Engineer: A tyrosine on one of the target's helices lies against a run of residues in our nanobody's CDR3. The target is a histidine kinase from Flavobacteriaceae, possibly just one domain of it.

Target sequence: MEHVVDLAYLNDISGGNELVRNKFLQVVKVEFPQEKAAYFDLMKSKKNKEAAELVHKIKNKFGILGLNNGYQIAVDYEEGLKVEDYSLKTNFETVLTVVSNYIQKI

Starting nanobody: QVQLQESGGGLVQAGGSLRLSCAASGRTDIILAMGWFRQAPGKEREFVATINLNVGKTYYTDSVKGRFTISRDNAKNTVYLQMNSLKPDDTAVYYCAAKLLPVIDPSDPRDYNYWGQGTQVTVSS

Predicted complex (target, then binder):
Amino acid sequence: MEHVVDLAYLNDISGGNELVRNKFLQVVKVEFPQEKAAYFDLMKSKKNKEAAELVHKIKNKFGILGLNNGYQIAVDYEEGLKVEDYSLKTNFETVLTVVSNYIQKI
Amino acid sequence: QVQLQESGGGLVQAGGSLRLSCAASGRTDIILAMGWFRQAPGKEREFVATINLNVGKTYYTDSVKGRFTISRDNAKNTVYLQMNSLKPDDTAVYYCAAKLLPVIDPSDPRDYNYWGQGTQVTVSS
Repeated sequence: MEHVVDLAYLNDISGGNELVRNKFLQVVKVEFPQEKAAYFDLMKSKKNKEAAELVHKIKNKFGILGLNNGYQIAVDYEEGLKVEDYSLKTNFETVLTVVSNYIQKI
Repeated sequence: QVQLQESGGGLVQAGGSLRLSCAASGRTDIILAMGWFRQAPGKEREFVATINLNVGKTYYTDSVKGRFTISRDNAKNTVYLQMNSLKPDDTAVYYCAAKLLPVIDPSDPRDYNYWGQGTQVTVSS
């Protein structure tokens, strides 16, 4: 499944204002690396409930970046973690890499 | 870094109207949207309405559509909730909330970063 960043949603809610859009992108750029790091630490400690809360925050950033398939993966993965279902772990973490690569370019 | 202060709550008869206000202070330049949640006794906090401060786009929970109107006055850093045709089921503490980032689902309280103290709305039958 291919994951490609699309800023159409963010542009829409910014009213076409590039300065407003860039402010939101900067917040994502600052917050996402911290959330990603926290997610991996919590997974190492097998703290599934806390990891699910990070997945929740991270999925909102997928939504902001137009990663709709990634967003749905994260929705399902968040619920899966609460019942120790890890079937979407690799899929979710692939989307993390897509976001990491994107925010390094901006 | 953002403070929210609600006002305008009170007691009103069914069919009546109230207008809630929420004034934001502090770092108001970082707020994307402001809105309202409500919580009746013994119930979970539920989404009522939100407004994007940049473009004025509004969202409402189904049970208040057509009766409630959210609006903004950016010069005063204030949002309003005009509540018309009030029903006893609208009785709740109404909380102002602010969020910093857009989200696909505006109704999840976990995505709101700042909260007011709440104002009581009571609708008598």

Analyst: That is target Tyr9, numbering sequentially along each chain, with no antibody scheme. Every structure and binding outcome here comes from computation, and none from measurement.

Engineer: Binder Pro102, in CDR3, nestles among target Tyr9, Ile13, Phe24 and Ile64. If I introduce p.Pro102Met, does predicted binding go down?

Analyst: Yes, it drops steeply, and the candidate has no reliable pose. Methionine is hydrophobic too, but may lack the compact shape and backbone restraint needed here.

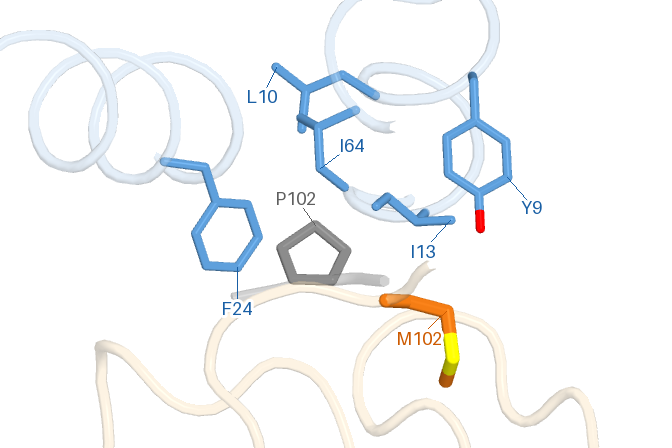
p.Pro102Met beside target Tyr9, Ile13, Phe24 and Ile64, with the old side chain gray, the new one orange and target residues blue. Dashes in these pictures mark polar contacts in a single prediction; the description keeps to bonds found in a majority of the models.

Engineer: Next along CDR3, Val103 touches target Asn60 and hydrogen-bonds through its backbone to Tyr9, while binder Ile104 rests on target Tyr9, Gly63 and Tyr71. Could p.Val103Ile with p.Ile104Asn weaken the interaction?

Analyst: Yes, it is predicted to weaken it greatly, and the binder cannot be placed with confidence. A polar amide may suit that aromatic surface poorly, but either mutation could be responsible.

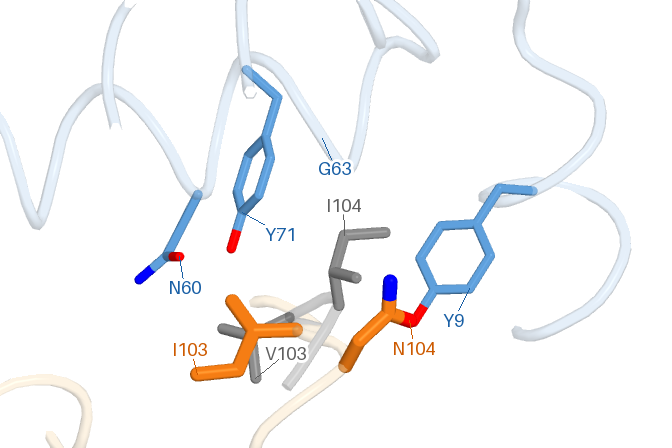
p.Val103Ile and p.Ile104Asn near target Tyr9, Asn60, Gly63 and Tyr71.

Engineer: Another candidate pairs p.Val103Tyr, at that contact with target Tyr9 and Asn60, with p.Asp108Trp, where CDR3 only grazes target His56. Does predicted affinity go up or down?

Analyst: Far down, by prediction, with no trustworthy pose. The large rings might crowd the loop, though their effects cannot be separated.

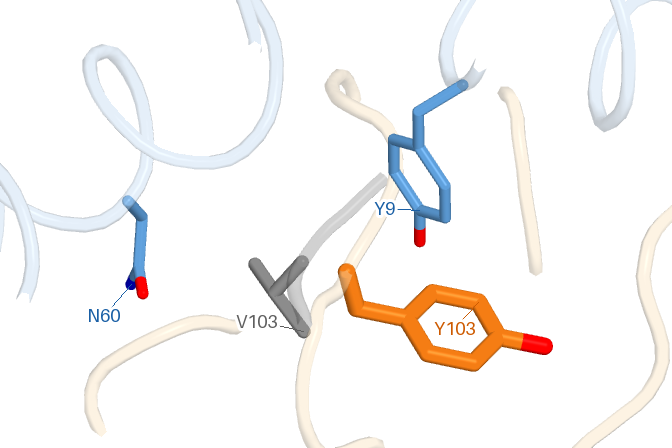
p.Val103Tyr near target Tyr9 and Asn60.

Engineer: Does p.Ile104Asp alone, replacing the side chain against target Tyr9, Gly63 and Tyr71, disrupt association?

Analyst: Yes, modelled association is severely disrupted, and no convincing pose emerges. Burying a carboxylate there probably costs hydration without supplying a partner charge.

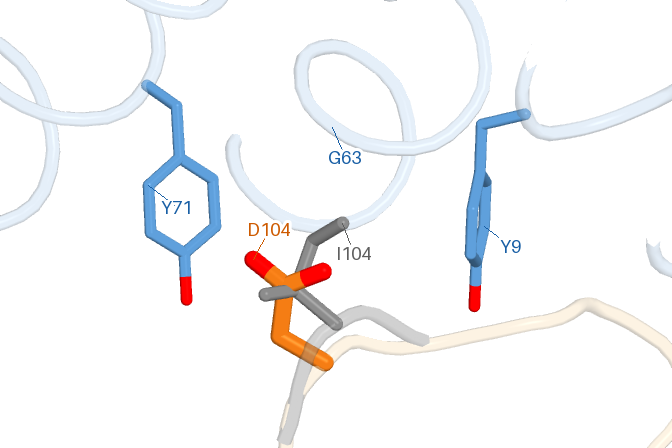
p.Ile104Asp near target Tyr9, Gly63 and Tyr71.

Engineer: Leu32 in CDR1 touches target Phe24, and Leu101 in CDR3 touches target Phe24, Val27 and Ile64. Would one expect p.Leu32Lys with p.Leu101Glu to bind less well than the baseline, our best design so far?

Analyst: No, comparable binding is expected, so the baseline stays. Lys32 still lies on target Phe24, while Glu101 gives up the packing and approaches the like charge of target Glu31. Binder Tyr59 gains a hydrogen bond to target Tyr9 and binder Ile104 reaches target Ile64, perhaps compensating, although Pro102 loses target Tyr9 and Val103 loses target Asn60.

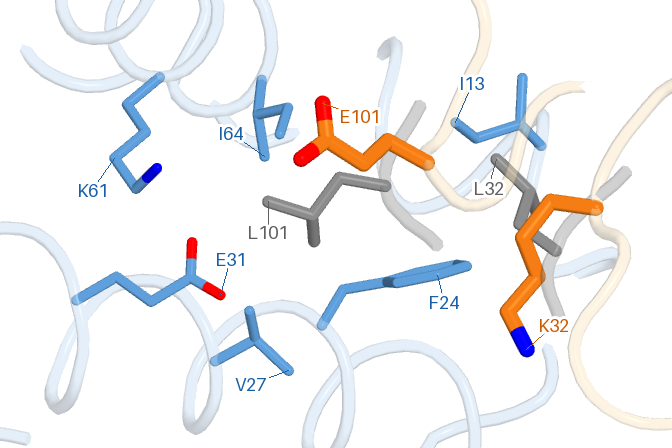
p.Leu32Lys and p.Leu101Glu near target Phe24, Val27, Glu31 and Ile64.

Engineer: Asn54 in CDR2 just brushes target Ile13, Val20 and Phe24. If I introduce p.Asn54Val, does predicted binding go down?

Analyst: No, it is predicted to go up, and this becomes the baseline. Val54 settles against target Ser14 and Val20. A small nonpolar side chain probably fits this edge of the site better than an amide that prefers water.

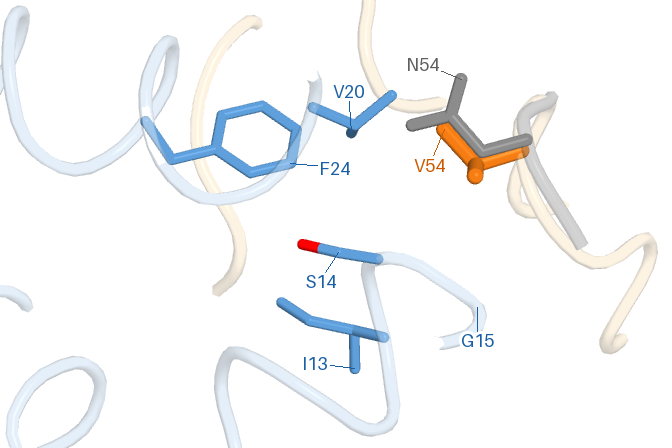
p.Asn54Val near target Ile13, Ser14, Val20 and Phe24.

Engineer: Binder Leu32 still leans on target Phe24. Could p.Leu32Phe weaken the interaction?

Analyst: Unlikely; the prediction is that it strengthens it, so Phe32 joins Val54 in the baseline. The ring keeps target Phe24 and also reaches Ile13, presumably covering more of the hydrophobic patch.

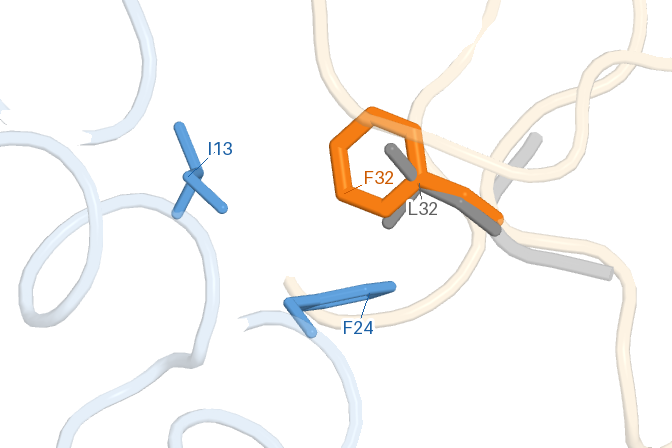
p.Leu32Phe near target Ile13 and Phe24.

Engineer: I'd welcome your opinion on whether p.Ile104Leu, at the contact with target Tyr9, Gly63 and Tyr71, pushes predicted affinity up or down.

Analyst: Neither direction, the prediction suggests, and the baseline keeps isoleucine. Leucine touches the same residues, so this surface seems to accept either branching pattern.

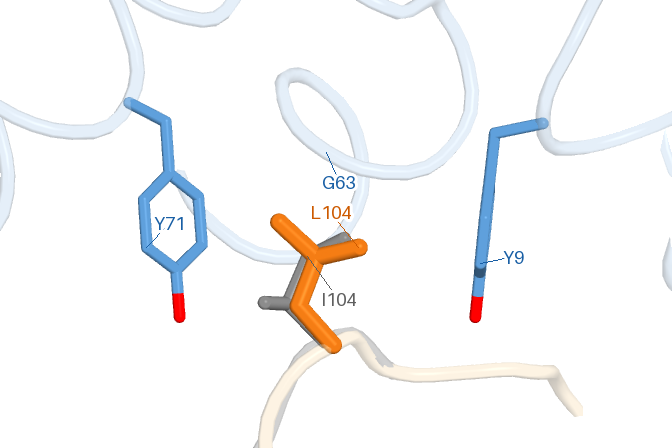
p.Ile104Leu near target Tyr9, Gly63 and Tyr71.

Engineer: Arg110 in CDR3 lies against target His56, hydrogen-bonds to it and forms a salt bridge with target Glu78. Does p.Arg110Lys disrupt association?

Analyst: Yes, predicted association is weaker. Lysine keeps the salt bridge but loses target His56 and sits near the positive charge of target Lys82. Arginine's flat, branched tip can apparently serve both partners, so charge alone is not enough.

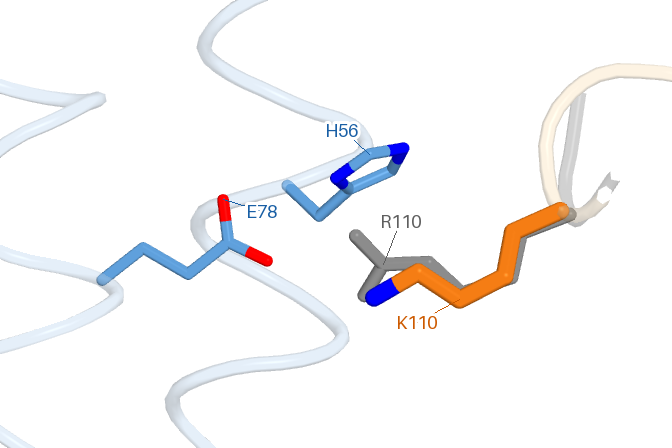
p.Arg110Lys near target His56 and Glu78.

Engineer: Binder Leu101 currently touches target Phe24 and Val27, and Arg110 holds target His56 and Glu78. Is p.Leu101Ile with p.Arg110Thr predicted to bind less well than the baseline?

Analyst: Yes, much weaker binding is predicted. Ile101 shifts to target Lys61 and Ile64, Thr110 keeps only a hydrogen bond to target His56, and binder Pro102 loses target Tyr9. The missing salt bridge plausibly matters, but neither mutation is isolated.

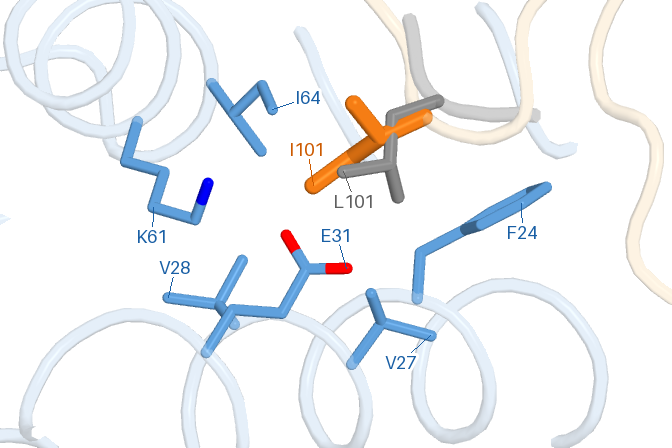
p.Leu101Ile near target Phe24, Val27, Lys61 and Ile64.

Engineer: Val55 in CDR2 only skims target Asp12, Ile13, Ser14 and Gly15. If I introduce p.Val55Ser, does modelled binding go down?

Analyst: Yes, predicted binding falls sharply. Ser55 makes no lasting contact, and binder Pro102 loses target Tyr9. Valine may help seat the neighboring loops, though its light contacts hardly explain so large a loss.

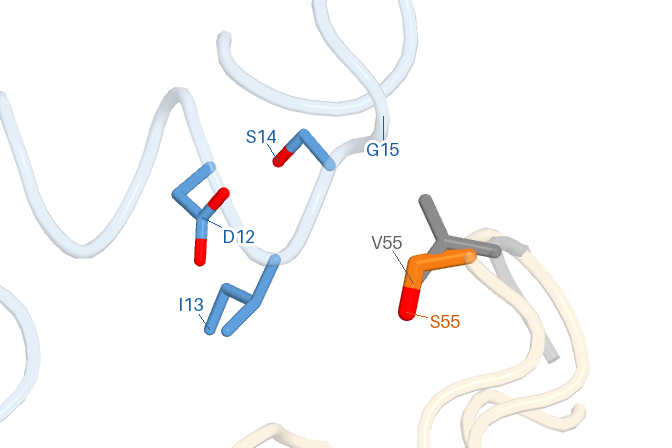
p.Val55Ser near target Asp12, Ile13, Ser14 and Gly15.

Engineer: Could p.Pro102Leu, replacing the ring among target Tyr9, Ile13, Phe24 and Ile64, weaken the interaction?

Analyst: Yes, it is expected to weaken it a great deal. Leu102 retains only target Ile13, and binder Val103 loses its backbone hydrogen bond to target Tyr9. That suggests proline also positions its neighbor.

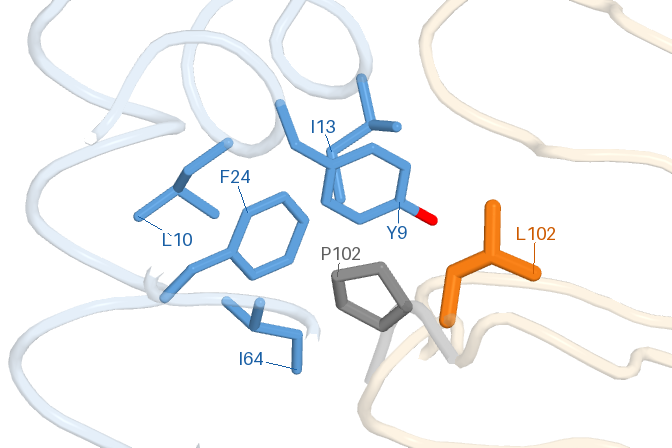
p.Pro102Leu near target Tyr9, Ile13, Phe24 and Ile64.

Engineer: Asp29 in CDR1 makes a backbone hydrogen bond to target Lys23. Which way does p.Asp29Arg push computed affinity?

Analyst: Down, according to the prediction. Arg29 finds no stable contact. Although the old bond uses the backbone, a positive side chain near that lysine may discourage the loop from approaching.

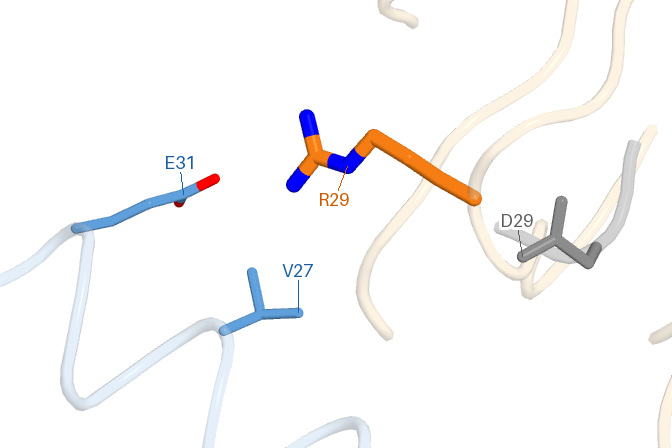
p.Asp29Arg with target Val27 and Glu31, the old binder laid onto the new pose.

Engineer: Does p.Pro102Ile, putting a beta-branched residue at the contact with target Tyr9, Ile13, Phe24 and Ile64, disrupt association?

Analyst: Yes, computed association suffers badly. Like leucine, isoleucine keeps only target Ile13, and the bond from binder Val103 to target Tyr9 disappears. Different branching seems no substitute for proline's ring.

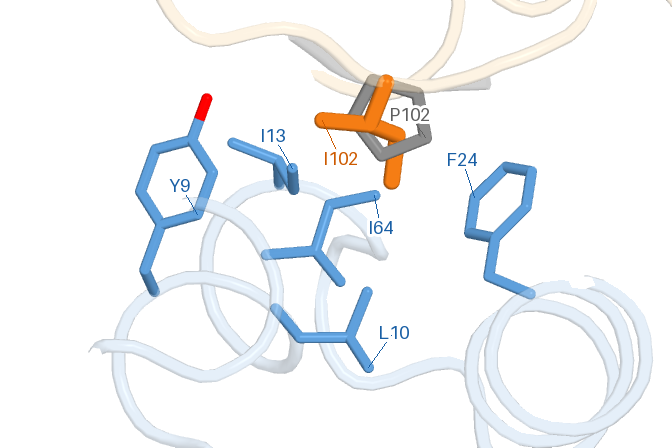
p.Pro102Ile near target Tyr9, Ile13, Phe24 and Ile64.

Engineer: Binder Val54 sits against target Ser14 and Val20. Would the p.Val54Asn variant be expected to bind less well than the baseline?

Analyst: Yes, weaker binding is predicted. The restored asparagine makes only glancing contact with target Ile13 and Val20. Valine's packing therefore appears useful with binder Phe32 present too.

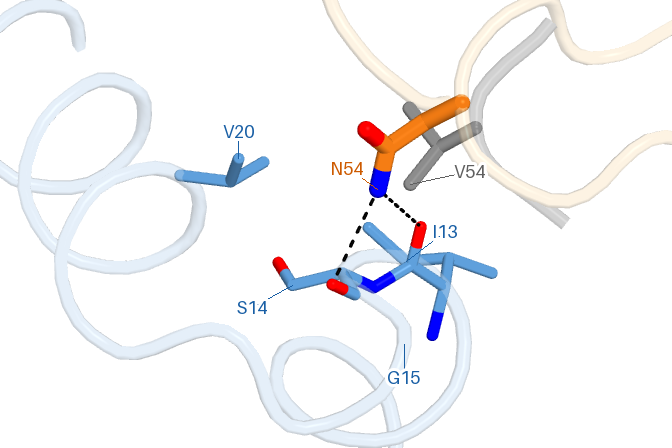
p.Val54Asn near target Ile13, Ser14 and Val20.

Engineer: Lys99 in CDR3 has no consistent target contact, while binder Ile104 lies on target Tyr9, Gly63 and Tyr71. If I introduce p.Lys99Leu with p.Ile104Leu, does computed binding go down?

Analyst: No, predicted binding goes up, and both mutations enter the baseline. Leu104 keeps the same partners, and Leu99 makes no consistent contact either. Since p.Ile104Leu alone is neutral on the same baseline, the gain points to Leu99 or the combination. The contacts don't explain it; support for the loop's shape is one possibility.

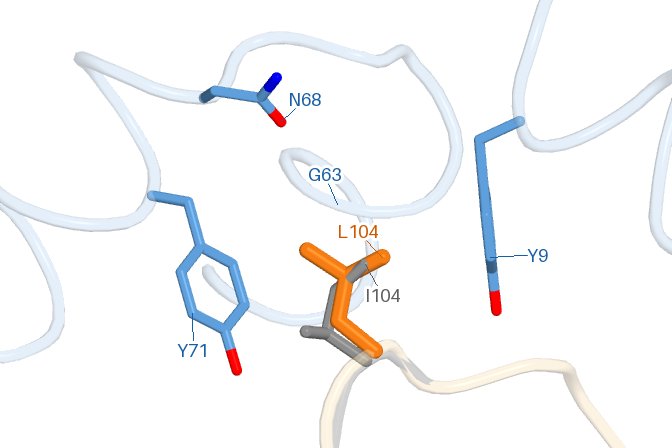
p.Ile104Leu near target Tyr9, Gly63, Asn68 and Tyr71.

Engineer: Binder Phe32 covers target Ile13 and Phe24, and binder Leu104 covers target Tyr9, Gly63 and Tyr71. Could p.Phe32Thr with p.Leu104Tyr weaken the interaction?

Analyst: Yes, the modelled interaction weakens markedly. Thr32 loses target Ile13, Tyr104 loses target Tyr9, and binder Pro102 slips off target Tyr9 and Ile64. Threonine may be too small or tyrosine too bulky; the pair cannot tell us which.

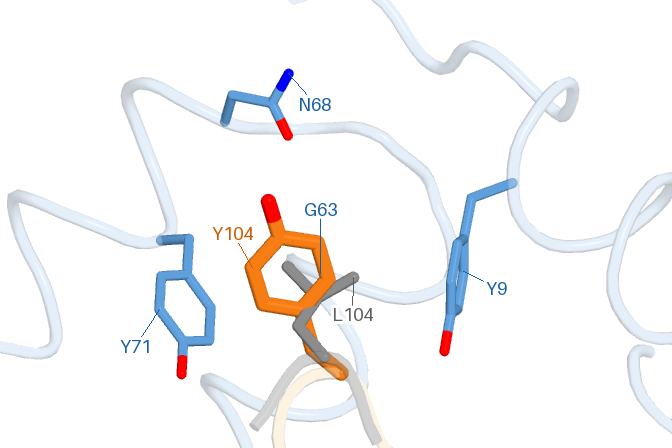
p.Leu104Tyr near target Tyr9, Gly63, Asn68 and Tyr71.

Engineer: What about p.Pro102Phe, an aromatic ring where proline meets target Tyr9, Ile13, Phe24 and Ile64? Up or down?

Analyst: Far down in predicted affinity. Phe102 keeps all those partners except Ile64, while binder Leu101 gains target Lys61 and binder Asp29 bonds to target Lys23. Contacts alone don't account for the loss, which again suggests that proline's size and rigidity matter.

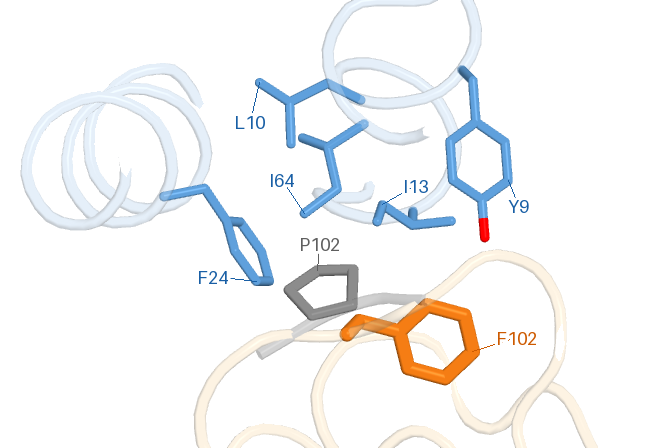
p.Pro102Phe near target Tyr9, Ile13, Phe24 and Ile64.

Engineer: In CDR3, Asp105 grazes target Tyr71, while Asp111 rests on target His56 and hydrogen-bonds to it and to Asn60. Does p.Asp105Glu with p.Asp111Phe disrupt association?

Analyst: Yes, modelled association is strongly disrupted. Glu105 gains a hydrogen bond to target Tyr71, but Phe111 merely lies against target His56 and Asn60. Binder Pro102 and Leu104 form backbone bonds to target Asn60, binder Leu101 reaches target Lys61, and Pro102 loses target Ile64. Losing the aspartate's hydrogen bonds may outweigh the gains, though the mutations are not separated.

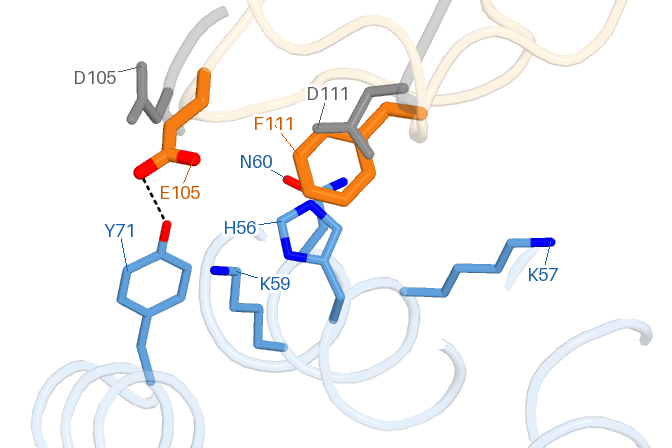
p.Asp105Glu and p.Asp111Phe near target His56, Asn60 and Tyr71.

Engineer: Which design comes out best overall?

Analyst: The one carrying p.Leu32Phe, p.Asn54Val, p.Lys99Leu and p.Ile104Leu. It is predicted to bind far better than the start, with a confidently modelled interface.

Final nanobody: QVQLQESGGGLVQAGGSLRLSCAASGRTDIIFAMGWFRQAPGKEREFVATINLVVGKTYYTDSVKGRFTISRDNAKNTVYLQMNSLKPDDTAVYYCAALLLPVLDPSDPRDYNYWGQGTQVTVSS

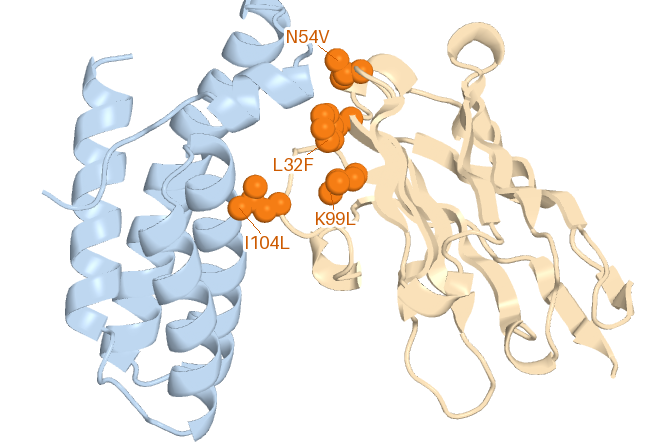
The whole final complex, with the target pale blue, the binder pale orange and side chains that differ from the start as orange spheres.

Engineer: So what does this target want from a binder?

Analyst: The predictions favor a close-fitting CDR3 on the hydrophobic patch of target Tyr9, Ile13, Phe24 and Ile64. That means proline at binder position 102, Val103 with its backbone bond to target Tyr9, and leucine or isoleucine at 104. Around these, they favor the binder's aromatic Phe32, small nonpolar Val54 and Val55, and Leu99 alongside Leu104. Binder Leu101 adds packing but appears more negotiable.

On the polar side, they favor binder Arg110 linking target His56 and Glu78, and binder Asp111 hydrogen-bonding to target His56 and Asn60, though Asp111 changes only within a pair. They argue against larger hydrophobic residues at binder position 102, aspartate at 104, lysine at 110, arginine at 29, asparagine at 54 and serine at 55.